# Minibinder design review: glutathione S-transferase N-terminal domain

The target is the N-terminal domain of a glutathione S-transferase from Pseudomonadota.

Target sequence: MIKAVLLKIFREGVGGLMAFVSFLTSPRKIKRTPETQLLADKKVESMSLYQYFACPFCIKTRRAVHRLNIPMEYRDAQHRDSEHRNTLEQEGGQIKVPCLRIDHGDETTWLYESNDIIAYLNQQFDPSLEAALQQS

Starting binder sequence: SALARLAQMKAETRTTHRMIMAELARMVARTKREIARLRREGGDEARRRSLEEDVFILRGLMGIATNVKILLMILIDERMDAVRAELRRRAAA

All structures and effects on binding described here come from a computer model's assessment of the interface, and none is measured.

## Contacts with target M18, R63, M1 and P56

The starting binder serves as the first working design. Its L71, on the second helix like every position mutated here, rests against target M18. With L71->I, the design comes out far behind in the prediction and has no reliable bound pose. Both residues are hydrophobic, so the likely issue is shape, as isoleucine branches closer to the backbone.

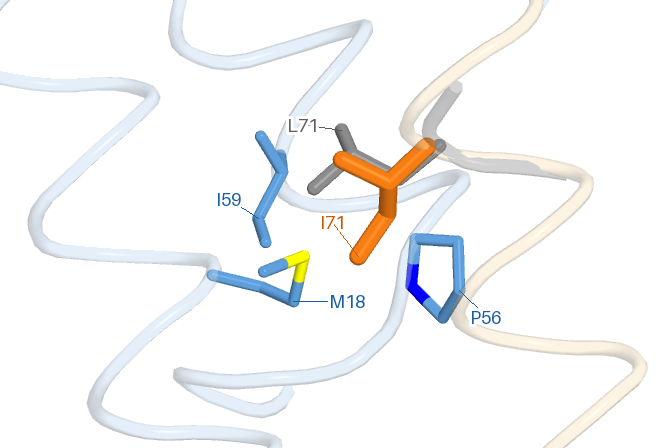
Binder L71->I near target M18, P56 and I59, with the old side chain gray, the new one orange and target residues blue. Throughout, dashed lines are the polar contacts of just the one model drawn; some don't hold up in repeat predictions, and the text doesn't count them.

L75->M replaces a binder leucine lying against target R63. The result is far inferior by the score. The model cannot place the binder with confidence, leaving no contacts to explain why so mild a change costs so much.

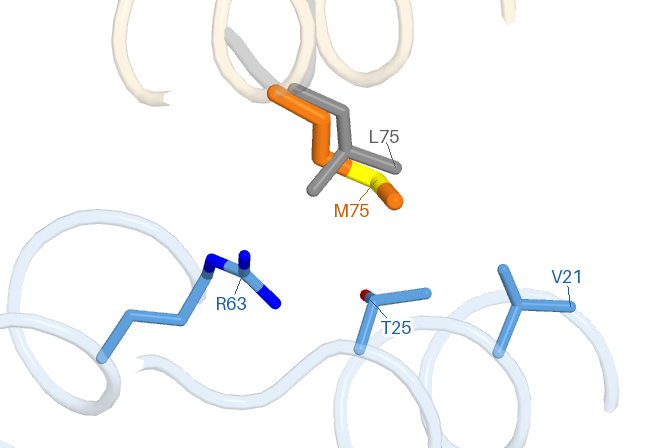
Binder L75->M beside target V21, T25 and R63.

Binder E78 forms a salt bridge with target R63, and E78->N makes it shorter and neutral. This design falls far behind in the prediction. No dependable pose emerges, plausibly because the charge pair helps secure this end of the helix.

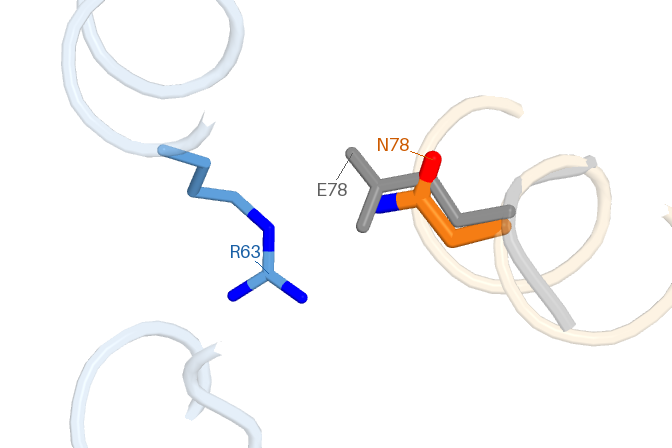
Binder E78->N, overlaid on the earlier design's pose, with target R63.

At the opposite end, E53->R reverses the charge of a binder residue that hydrogen-bonds to the backbone of target M1 and touches target K3. By the score, it is inferior to the working design. The arginine only grazes M1, although binder I57 gains contact with target A4. The lost hydrogen bond and a positive charge near K3 may both contribute.

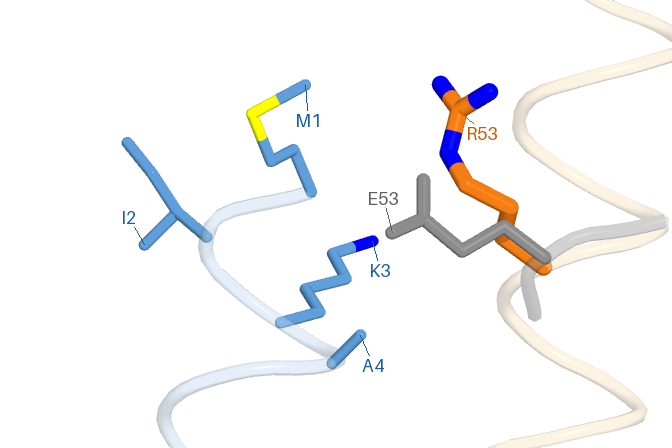
Binder E53->R next to target M1, K3 and A4.

I74->K puts a lysine where the binder's isoleucine sits against target P56 and K60. The prediction puts this design far behind, with no settled pose. Replacing a hydrophobic contact with a charge is probably costly, and K60 may also repel the lysine.

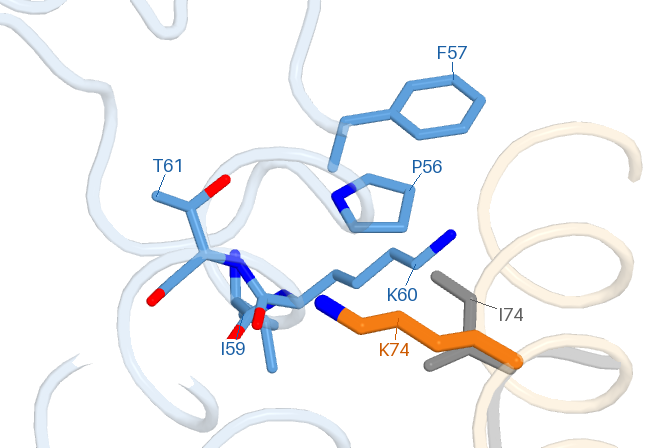
Binder I74->K, superimposed on the earlier design's pose, near target P56, F57 and K60.

L71->Y exchanges the binder leucine on target M18 for an aromatic ring bearing a hydroxyl. It is far inferior by the score, and its placement is uncertain. The site may not accommodate tyrosine's length or its polar tip.

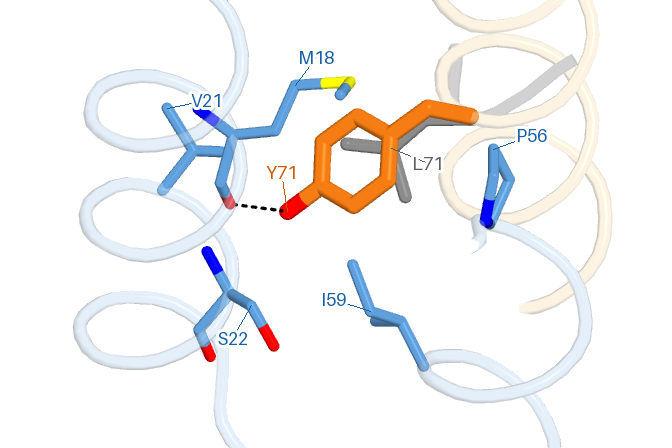
Binder L71->Y among target M18, V21, S22, P56 and I59.

## The surface around target R11

Binder G60 has no side chain and scarcely reaches target L7 and R11. With G60->D, the design comes out ahead in the prediction and becomes the working design. The aspartate lies against L7 and forms a salt bridge with R11, so the gain likely comes from filling a gap with a complementary charge.

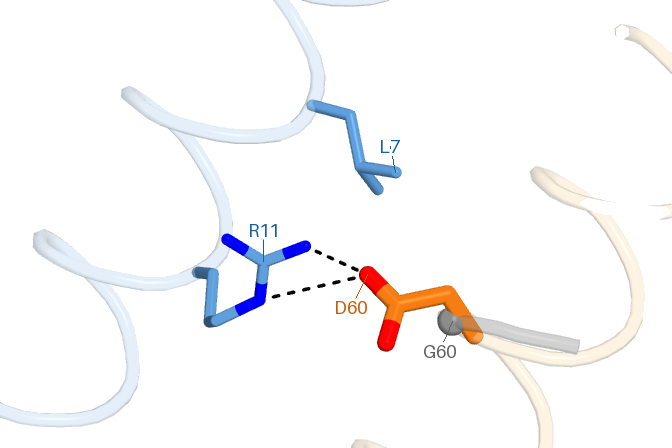
Binder G60->D facing target L7 and R11.

One turn along, I64->E adds another acid, replacing a binder isoleucine that contacts target F10, R11 and V14. This design is inferior by the score. The glutamate keeps only the R11 contact, without a salt bridge, and binder L61 loses touch with target L7. Binder S50 gains a hydrogen bond to target K3 and binder N67 meets target M18, but these apparently cannot replace the hydrophobic packing.

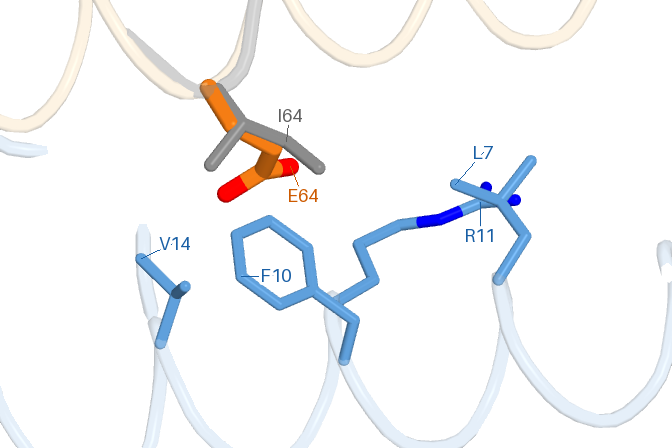
Binder I64->E with target L7, F10, R11 and V14.

## Target M18 and the helix from P56 to R63

In the working design, binder L71 touches target I59 as well as M18. L71->E leaves the design far behind in the prediction. There is no trustworthy pose, consistent with the cost of burying a carboxylate between two nonpolar side chains.

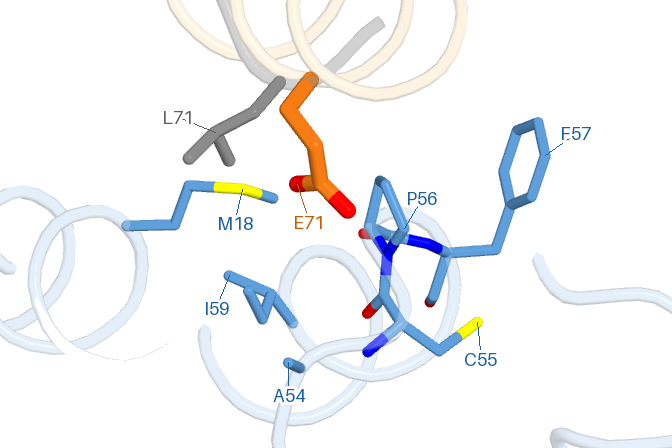
Binder L71->E, overlaid on the earlier design's pose, near target M18, P56 and I59.

I74->D places a negative charge at the binder's contact with target P56 and K60. By the score it is far inferior, and the model finds no convincing arrangement. Any attraction to K60 seems insufficient to replace isoleucine's nonpolar bulk.

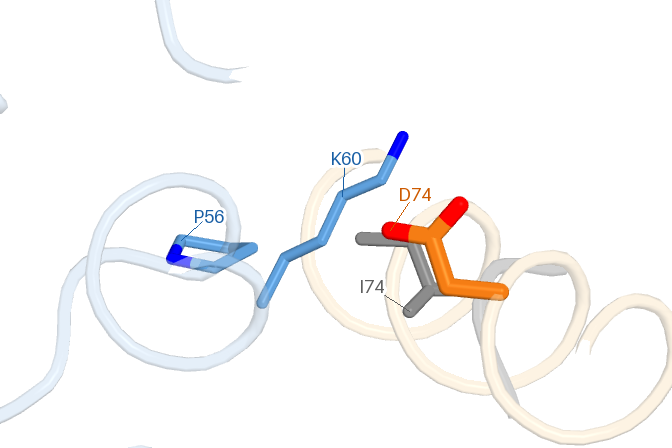
Binder I74->D beside target P56 and K60.

L71->W substitutes the largest aromatic side chain for the binder leucine on target M18 and I59. The design comes out behind in the prediction. Tryptophan contacts target M18, V21 and P56 and hydrogen-bonds to target S22, but gives up I59. Its double ring may be too large to sit where leucine does, despite its wider reach.

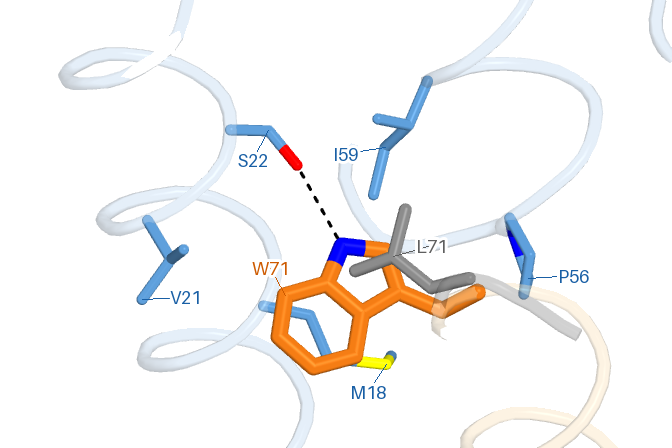
Binder L71->W among target M18, V21, S22, P56 and I59.

E78->W trades the binder's salt-bridge partner for target R63 for a bulky, neutral ring. This proves far inferior by the score, with no reliable pose. Tryptophan can stack against arginine, but that appears to be no substitute for the charge pair here.

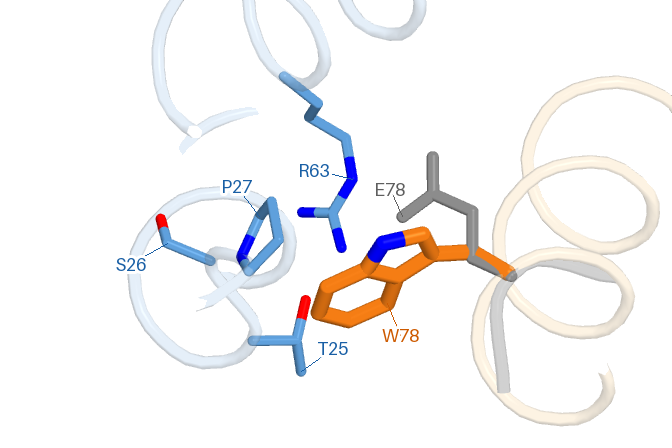
Binder E78->W, placed on the earlier design's pose, with target T25, P27 and R63.

With E78->K, the same binder position presents a positive charge to target R63. The design trails far behind in the prediction and cannot be positioned confidently. Repulsion probably adds to the loss of the salt bridge, a loss shared by all three replacements.

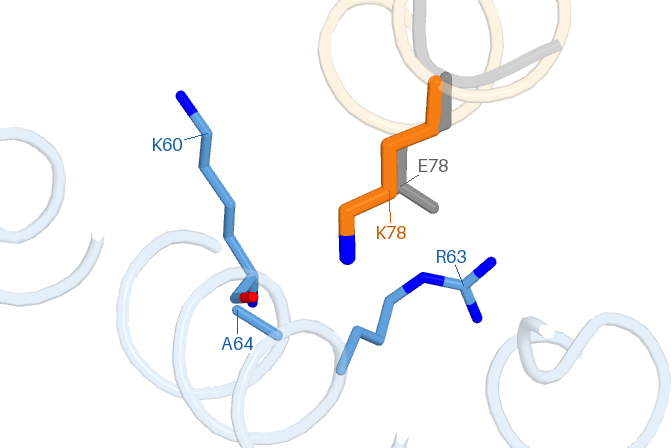
Binder E78->K, superimposed on the earlier design's pose, near target K60, R63 and A64.

Binder I70 leans on target P56 and F57, and I70->D makes it small and acidic. The design is superior by the score, so D70 joins D60 in the working design. Aspartate keeps both contacts, and binder I74 now reaches target F57. The smaller side chain may let its neighbour settle closer, though the contacts reveal no role for the charge.

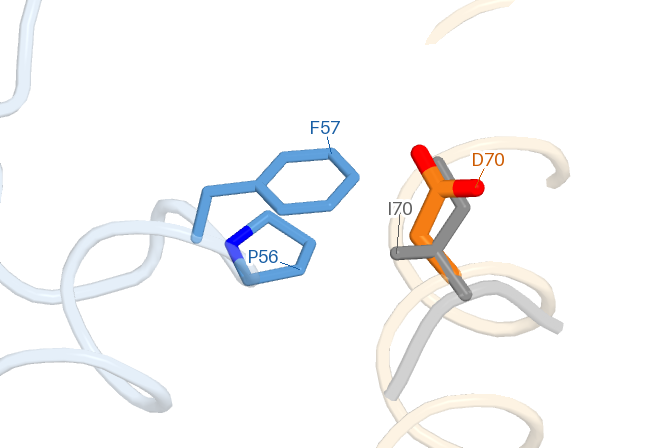
Binder I70->D against target P56 and F57.

L71->F brings a plain aromatic ring to the binder's contact with target M18 and I59. It comes out ahead in the prediction and is carried forward with D60 and D70. Phenylalanine retains both contacts and adds target V21 and S22, while binder E78 gains packing against target R63. The ring likely fills this site without tyrosine's hydroxyl or tryptophan's bulk, although those two are compared in designs lacking D70.

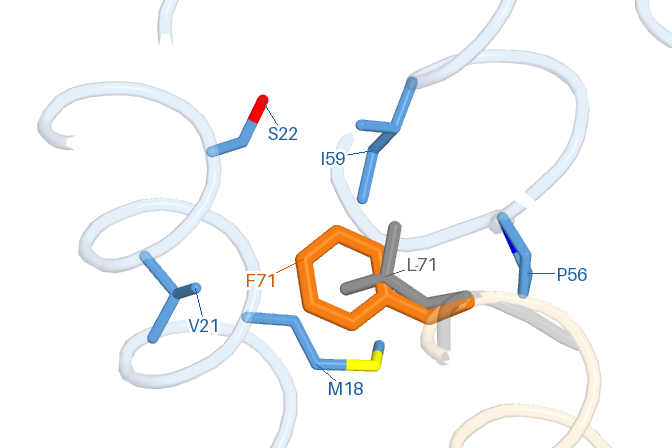
Binder L71->F among target M18, V21, S22, P56 and I59.

## The ends and middle of the contact helix

Binder E53 now makes only its hydrogen bond to the backbone of target M1. E53->L comes out about level in the prediction and is not kept. Leucine makes no consistent target contact, suggesting that the hydrogen bond is dispensable here and that arginine's earlier penalty owes more to its charge or size.

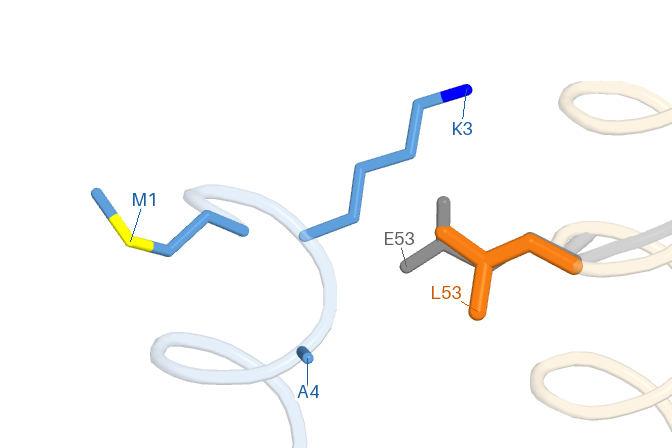
Binder E53->L next to target M1, K3 and A4.

I74->K returns in a binder that now carries D70 nearby, with I74 touching target P56, F57 and K60. Again it is far inferior by the score and yields no dependable pose. The preference for a nonpolar side chain seems to persist through the surrounding changes.

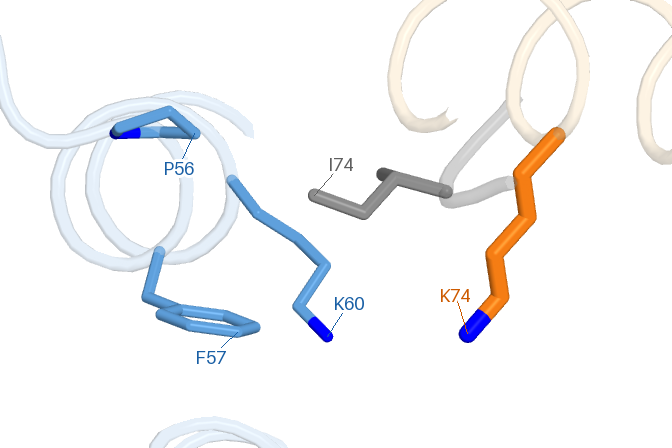
Binder I74->K near target P56, F57 and K60.

L75->Y enlarges a binder residue that now only brushes target V21, T25 and R63. The prediction places it far behind the working design. Tyrosine merely skims T25, binder F71 exchanges its contact with target S22 for target P56, and binder E78 loses its packing against R63. The ring probably shifts its neighbours, and together with the methionine result this suggests that leucine's shape matters.

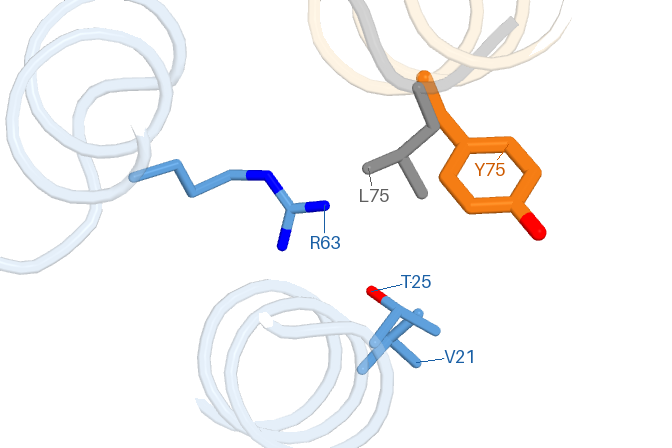
Binder L75->Y beside target V21, T25 and R63.

V68->I adds a carbon to a binder valine in faint contact with target V14 and M18. The design is essentially tied by the score, and valine stays. Isoleucine does settle against V14, but the added contact is apparently too modest to matter.

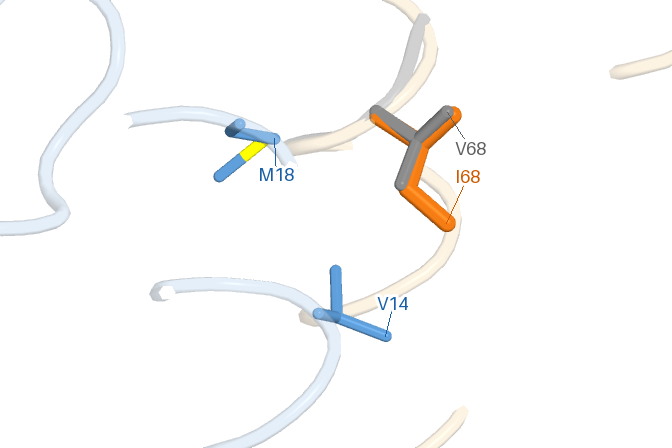
Binder V68->I facing target V14 and M18.

## The whole interface

The best design of the series carries G60->D + I70->D + L71->F. It comes out far ahead of the starting binder in the prediction, and its interface is modelled with confidence.

Final binder sequence: SALARLAQMKAETRTTHRMIMAELARMVARTKREIARLRREGGDEARRRSLEEDVFILRDLMGIATNVKDFLMILIDERMDAVRAELRRRAAA

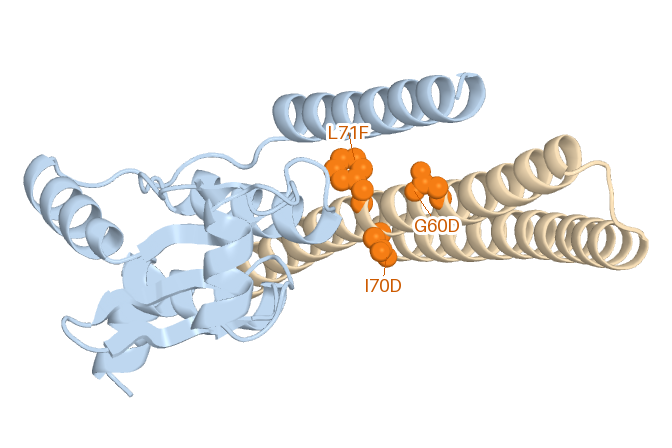
The final complex, with the target pale blue, the binder pale orange and side chains that differ from the start as orange spheres.

The predictions favor a binder helix with a largely hydrophobic face. Binder I57, L61 and I64 cover target L7, F10 and V14, while binder I74 lies across target P56, F57 and K60. At binder position 71, phenylalanine is the best match tried for target M18, V21, S22 and I59.

Alongside that face, the modelled interface pairs binder acids with target bases: D54 with K3, D60 with R11 and E78 with R63. Aspartate is also preferred to isoleucine at binder position 70. Leucine at binder position 53 and isoleucine at 68 make little predicted difference.

On the binder, the predictions argue against an acid at 64 or 71, either charge at 74, arginine at 53, and replacing E78 or L75. Position 71 is selective about shape as well as polarity, so isoleucine, tyrosine and tryptophan are all disfavored there.